User: The target is the Arm DNA-binding domain-containing protein from Steroidobacter sp.

Target sequence: MPLTNIQVEKAKPRDKHWKLFDEKGLYLLVSKDGHKWWRLKYRFGGRSDGKPGKAEKVLALGVFPEVSLKRAREKRDEARRLLADHIDPST

Starting binder sequence: QKFNNFKSMDDVEDFDVEVQVKMLKLLKSGKSLEEAADIVFKELGFEVKKISENKYRYKDLTFDITKESIEEGNGIVQLMNYVGEESLKKNQ

Structure prediction before any mutation:
């Protein structure tokens, strides 16, 4: 299920950091101190050692509430357009 | 045990979040960015060295850390991605 603004706004810190997942790799990371960070989990490229598989990577998309859920989704979609063109959005 | 034994990106992200939260607490207490980085990376056993203003090195990776990037949850994401790739190498 995609996130709602209310879920993001009402997320509270826990004993450990935890994650609220949206769609297409976007999630909100909630730290023990109550920081709310937008991140995109994605795969790109091959392994540096030449073995099979793609590297798992994370892209930081900003901090809530400065970056809204809507803006985080826009940033995710921008990154995914680069991925579709075989460009690593982290570079 | 804390060195290069990560088995998944989730484990590497746990490390990343721990570093950034600890650095934010140290910065709030009045420590400089350099002091905070030295304390946290030494405590976690990572050999990260400052090479110039806002520039740090881990093995062959050079990356930027600023107070702003730590506040945005981005300060060590390049290191996290590097360590994640490194962990895949070691688990072969």
């Amino acid at each position: 299920m995609p996130l709602t603004n209310i879920q993001v706004e009402k997320a509270k810190p826990r004993d450990k950091h935890w994650k609220l997942f949206d769609e297409k790799g976007l999630y909100l990371l909630v730290s023990k101190d109550g920081h709310k960070w937008w991140r995109l989990k994605y795969r790109f490229g091959g392994r540096s050692d030449g073995k099979p598989g793609k590297a798992e990577k994370v892209l930081a998309l900003g901090v809530f509430p400065e970056v809204s859920l809507k803006r985080a989704r826009e940033k995710r979609d921008e990154a995914r357009r680069l991925l579709a063109d075989h460009i690593d959005p982290s570079t | 045990q804390k060195f290069n034994n990560f088995k998944s990106m989730d484990d590497v992200e746990d490390f990343d979040v721990e570093v950034q939260v600890k650095m934010l607490k140290l910065l709030k207490s009045g420590k400089s960015l350099e002091e905070a980085a030295d304390i946290v990376f030494k405590e976690l056993g990572f050999e990260v060295k400052k090479i110039s203003e806002n520039k740090y090195r881990y093995k062959d990776l050079t990356f930027d850390i600023t107070k702003e990037s730590i506040e945005e949850g981005n300060g060590i994401v390049q290191l996290m991605n590097y360590v994640g790739e490194e962990s895949l190498k070691k688990n072969q």

Expert: All structures and outcomes here come from computational prediction, and none has been tested in the laboratory.

User: What does E71R do in the binder's third helix?

Expert: It is expected to enhance affinity. E71 only grazes the target's W37 and V63, whereas R71 forms a backbone hydrogen bond to W37 and a salt bridge with the target's E66. The binder's E68 also ends up near E66, a like-charge pairing. The gain plausibly comes from the backbone bond and from removing an acid beside an acidic target residue. E71R joins the parent sequence.

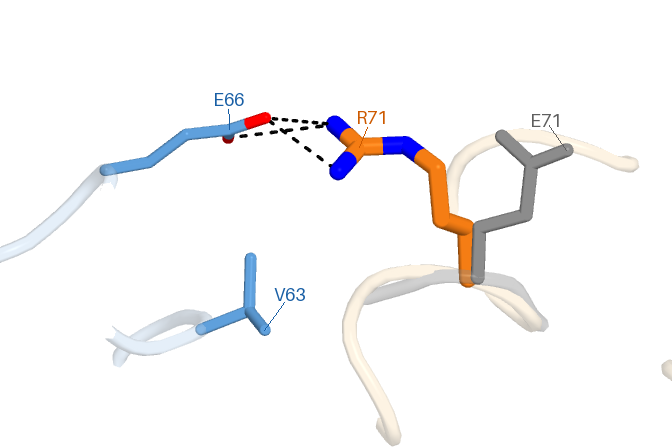
E71R near the target's V63 and E66, with the old side chain in gray, the new one in orange and target residues in blue. These views use one predicted model apiece and draw its polar contacts as dashes; only those that persist from model to model count as bonds in the text.

User: And K2L, in the loop at the binder's N-terminus?

Expert: Predicted binding is essentially unchanged. Neither lysine nor leucine makes lasting contact with the target. Elsewhere, the binder's E18 gains a salt bridge with the target's K32 and its E85 leaves the target's S48, with no evident net effect. The parent sequence keeps K2.

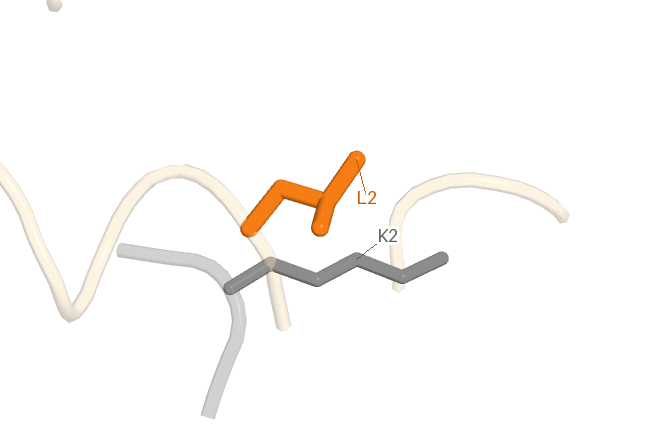
K2L, with no target residue near enough to draw.

User: How does I70L in helix 3 fare?

Expert: This design is more likely to bind, by the model. Both residues merely brush the target's W37. The difference appears at the target's D33, which gains packing from the binder's V21 and loses its salt bridge with the binder's K25. Direct contacts do not explain the gain, though leucine generally suits a helix better than isoleucine and may seat this one better. The parent sequence now carries I70L and E71R.

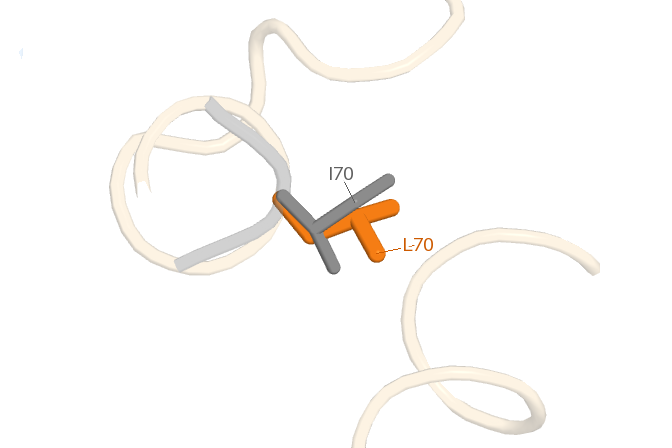
I70L, with no target residue in drawing range.

User: What about E72V, further along that helix?

Expert: It is computed to be strongly unfavorable. E72 lightly touches the target's W37, G62 and V63, and valine adds only a faint contact with A60. Yet the binder shifts on the target, and helix 4 loses its hold: M80 leaves the target's V58, while N81 loses both its packing on K57 and its hydrogen bond to the V58 backbone. Those losses may account for the drop, but the local contacts do not show why valine causes them. E72 stays.

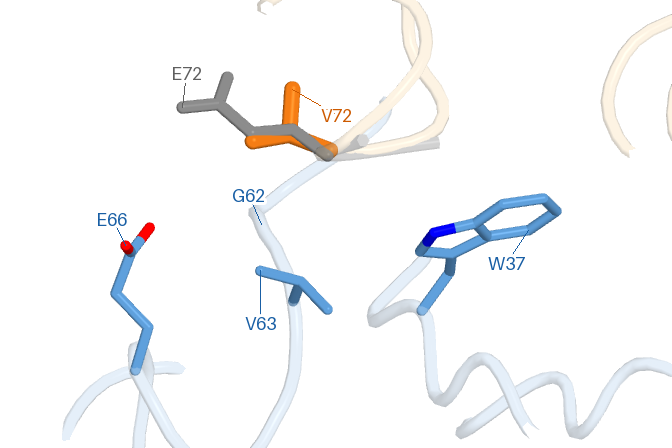
E72V beside the target's W37, G62, V63 and E66.

User: What happens with R71L?

Expert: The model finds it about as likely to bind as the parent sequence. Leucine gives up the salt bridge with the target's E66 but keeps the backbone hydrogen bond to W37. Elsewhere, the binder's K25 regains the target's D33 and its L24 leaves W37. The salt bridge therefore looks dispensable, and what arginine and leucine share, the backbone bond and no negative charge, probably matters more. R71 is retained.

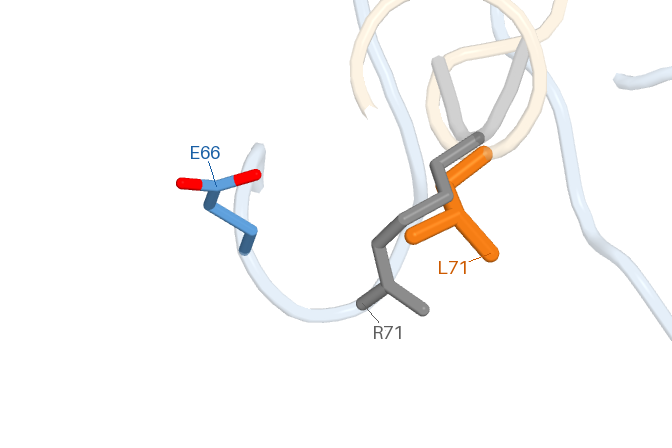
R71L near the target's E66.

User: And G73S, in the loop after helix 3?

Expert: Affinity is expected to fall. Like glycine, serine makes a backbone hydrogen bond to the target's R39, and it adds packing against W37. The binder's V17 also reaches W37, but L24 loses that ring and R71 loses its backbone bond to it. Even a small side chain may crowd this spot or alter a turn that suits glycine. The substitution is dropped.

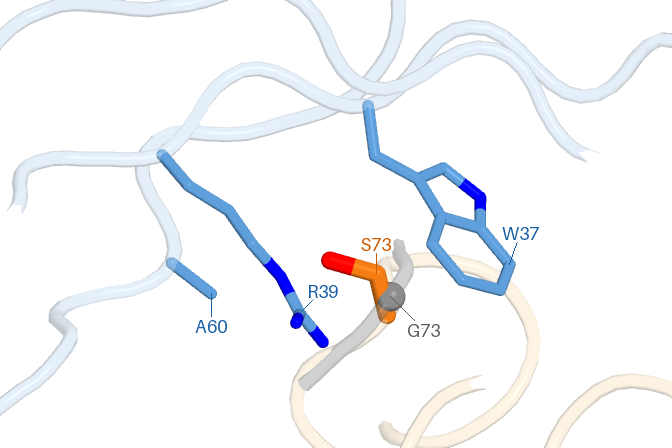
G73S among the target's W37, R39 and A60.

User: What does L70A do?

Expert: It makes the design much less likely to bind, by the model. Leucine's slight touch on the target's W37 disappears, and the binder's V21 leaves the target's D33, although V77 gains packing on the target's V58. Such small changes hardly explain so large a drop. I would infer that leucine's nonpolar bulk supports the binder's own structure, which alanine is too small to do. L70 stays.

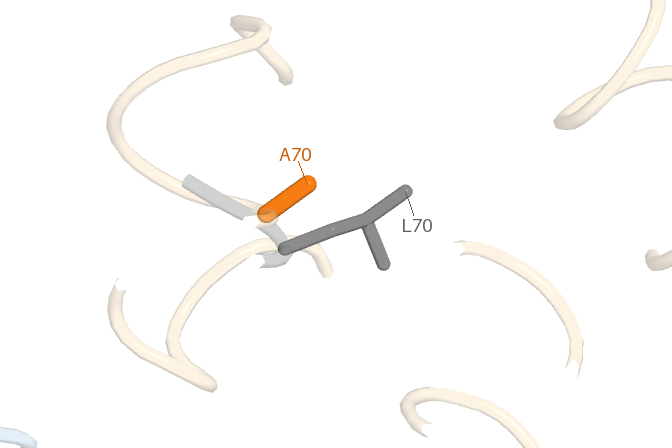
L70A, with no target residue close enough to show.

User: How about V17D in the binder's first helix?

Expert: A large reduction in affinity is predicted. V17 rests against the target's H17 and L29, while aspartate keeps only H17. The binder's E13 also loses its packing on L29. The likely problem is a charge placed against a hydrophobic side chain, where it sheds water without gaining a partner. The parent sequence keeps valine.

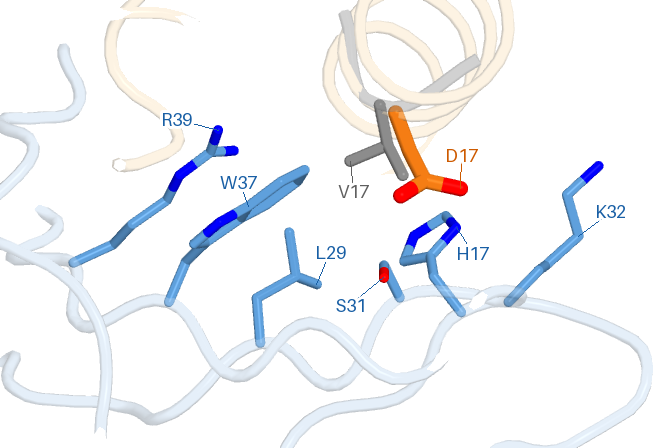
V17D with the target's H17, L29, W37, R39 and their neighbors.

User: What is the result of V77F in helix 4?

Expert: The substitution is computed to be unfavorable. V77 only skims the target's R39, V58 and A60, and phenylalanine makes fuller contact with R39 and V58. However, the binder's M80 and N81 lose their contacts with the target's K57 and V58, including the hydrogen bond. The ring may prop helix 4 away from that strand, and new packing by the binder's V17 and Q92 evidently does not compensate. V77 remains.

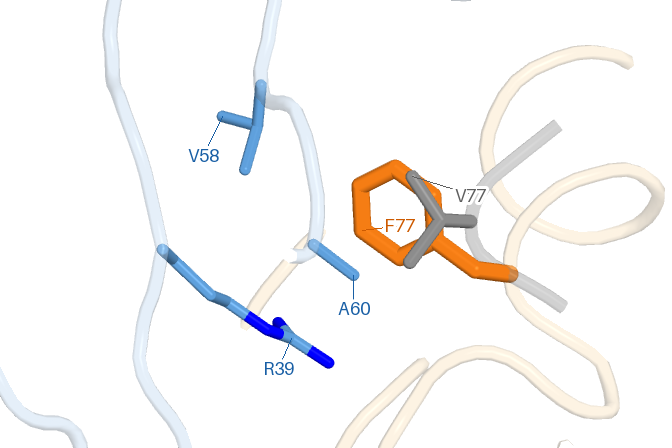
V77F facing the target's R39, V58 and A60.

User: And E13R in helix 1?

Expert: This design is less likely to bind, according to the model. E13 forms salt bridges with the target's K19 and R39, hydrogen bonds to Y27, and lies against Y27 and L29. Arginine loses all of that and packs on V58 instead. The binder's D10 also loses the target's K19, and G73 loses its bond to R39, although Q20 gains one. A positive side chain seems poorly matched to this basic patch, so E13 is kept.

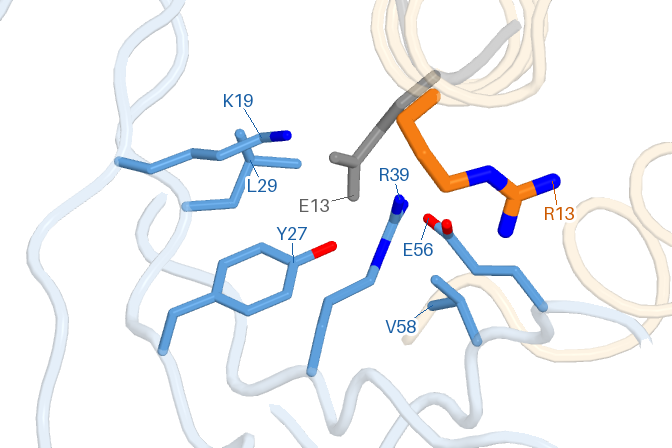
E13R among the target's K19, Y27, L29, R39 and V58.

User: What about E13Y?

Expert: It is expected to reduce affinity. Tyrosine packs on the target's K57 and V58 and makes a backbone hydrogen bond with R39, but glutamate's salt bridges and Y27 bond are gone. The binder's D14 takes over K19 from D10, which now lies near the target's like-charged E56. An uncharged ring apparently cannot replace the glutamate network. The parent sequence is unchanged.

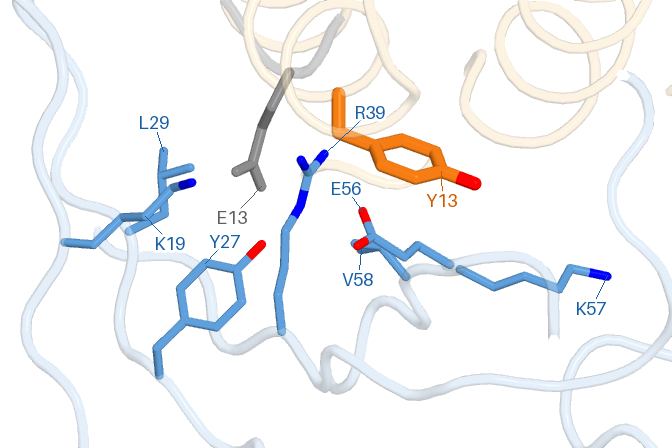
E13Y with the target's K19, Y27, R39, K57 and V58.

User: How does E72T compare with the parent sequence?

Expert: It is computed to be roughly neutral. Threonine keeps glutamate's light contacts with the target's W37, G62 and V63 and also brushes E66. The negative charge thus seems unnecessary. Because threonine is branched like valine, branching alone cannot explain the E72V result. E72 stays.

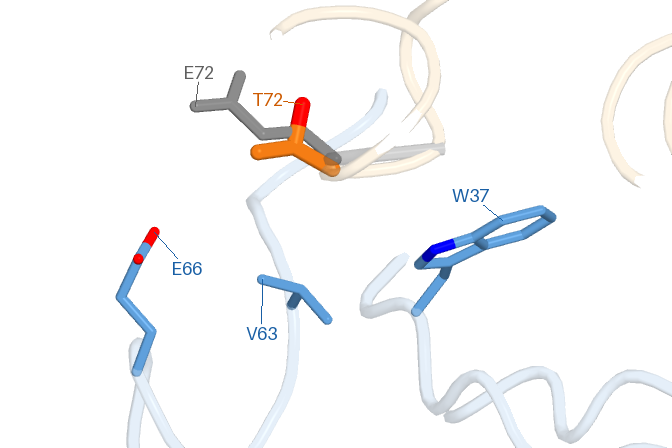
E72T near the target's W37, V63 and E66.

User: What does N74V do in the loop before helix 4?

Expert: By the model, binding becomes less likely. Both side chains sit against the target's A60, but in helix 1, V21 loses the target's D33 and L24 loses W37. The contact at position 74 does not explain this. Asparagine may support a loop shape that valine adopts poorly. The substitution is not carried forward.

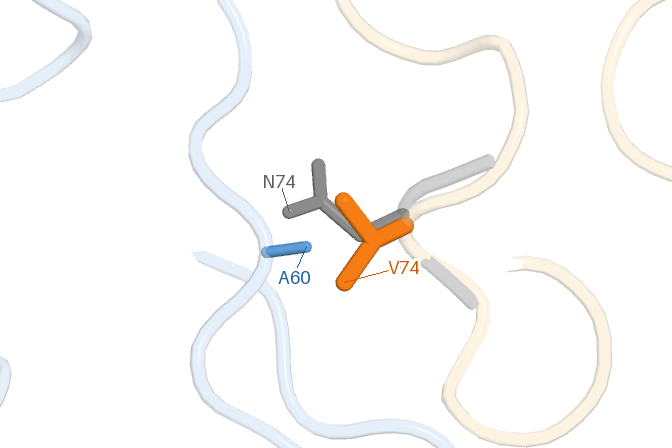
N74V next to the target's A60.

User: And L70Q?

Expert: It is expected to reduce affinity sharply. Glutamine loses leucine's faint contact with the target's W37, and the binder settles differently. R71 loses its backbone bond to W37, and M9 and V21 leave the target's E56 and D33. New packing by the binder's V17, R71 and E72 does not make up for this. Together with L70A, it suggests that the position needs both bulk and nonpolar character. L70 is kept.

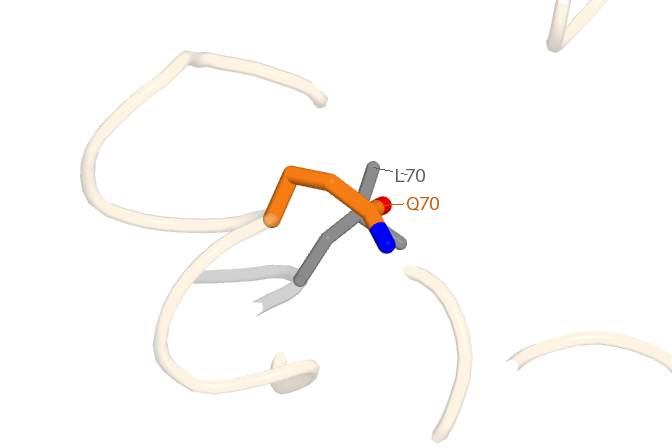
L70Q, with the old binder laid onto the new pose and no target residue near enough to draw.

User: What happens with E13D?

Expert: The model makes this design far less likely to bind. Aspartate keeps the salt bridges with the target's K19 and R39 and the hydrogen bond to Y27, but it packs on K19 in place of Y27 and L29. The binder's D14 also loses the target's H17, and M80 loses V58, despite some gains along helix 1. Charge alone appears insufficient: the shorter side chain may pull the helix out of place to reach the same partners. E13 remains.

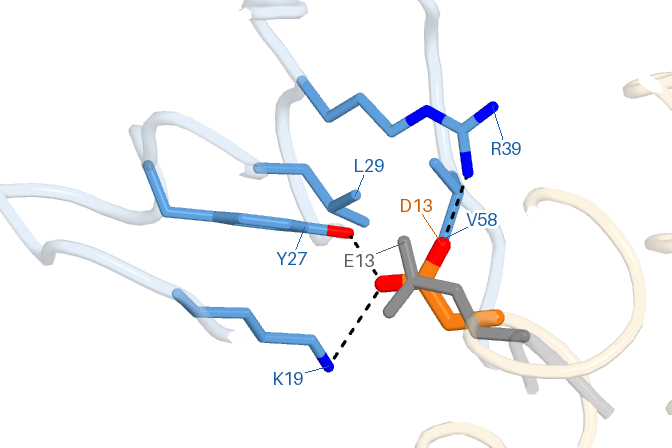
E13D among the target's K19, Y27, L29, R39 and V58.

User: How does E72M fare?

Expert: Expected affinity stays about the same. Methionine touches the target's W37, G62 and V63 as lightly as glutamate does. A nonpolar residue can therefore be tolerated here, and the penalty for valine remains unexplained. The parent sequence keeps E72.

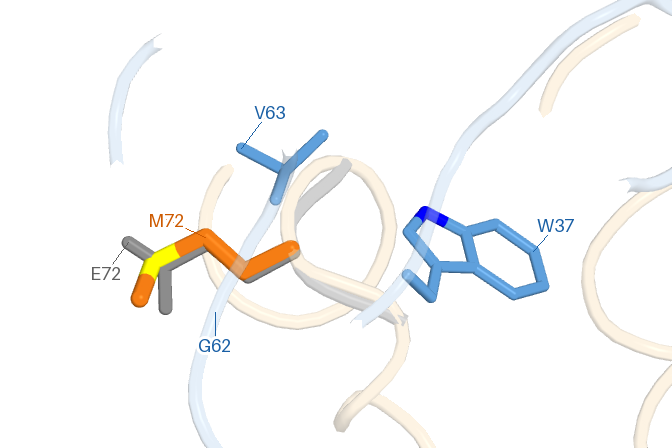
E72M beside the target's W37, G62 and V63.

User: Which design is best overall, and what does this target want from a binder?

Expert: The best design carries I70L and E71R. It is more likely to bind than the starting sequence, by the model, and its interface is predicted with confidence.

Final binder sequence: QKFNNFKSMDDVEDFDVEVQVKMLKLLKSGKSLEEAADIVFKELGFEVKKISENKYRYKDLTFDITKESLREGNGIVQLMNYVGEESLKKNQ

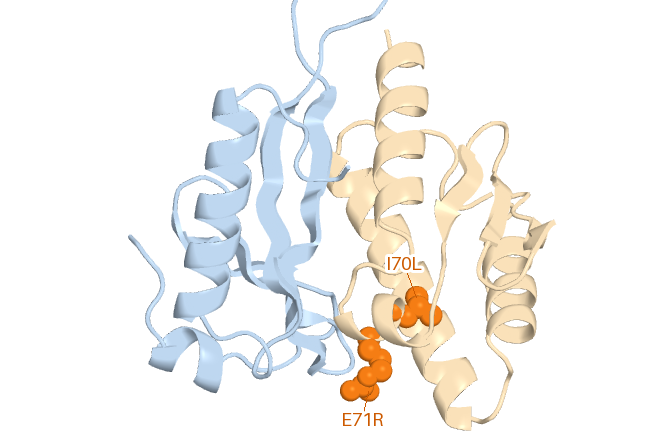
The final complex, with the target in pale blue, the binder in pale orange and the side chains changed from the start as orange spheres.

The predictions favor an acidic face on helix 1, with the binder's D10, E13 and D16 meeting the target's K19, K41 and R39. Position 13 does best with glutamate, which combines the charge with the reach to pack on the target's Y27 and L29. Position 17 favors nonpolar valine over aspartate against L29. Further along, the binder's Q20 and L24 cover the target's W37, though neither is varied here.

Around helix 3, the model prefers leucine at 70, arginine or leucine over glutamate at 71, glycine at 73 and asparagine at 74. Position 72 accepts glutamate, threonine or methionine. In helix 4, a compact valine at 77 appears to leave M80 and N81 free to reach the target's K57 and V58.

The predictions argue against shortening, neutralizing or reversing the acid at 13, placing an acid at 17, and using a small or polar residue at 70. They also disfavor valine at 72 or 74, and added bulk at 73 or 77, where a new local contact comes at the cost of established ones.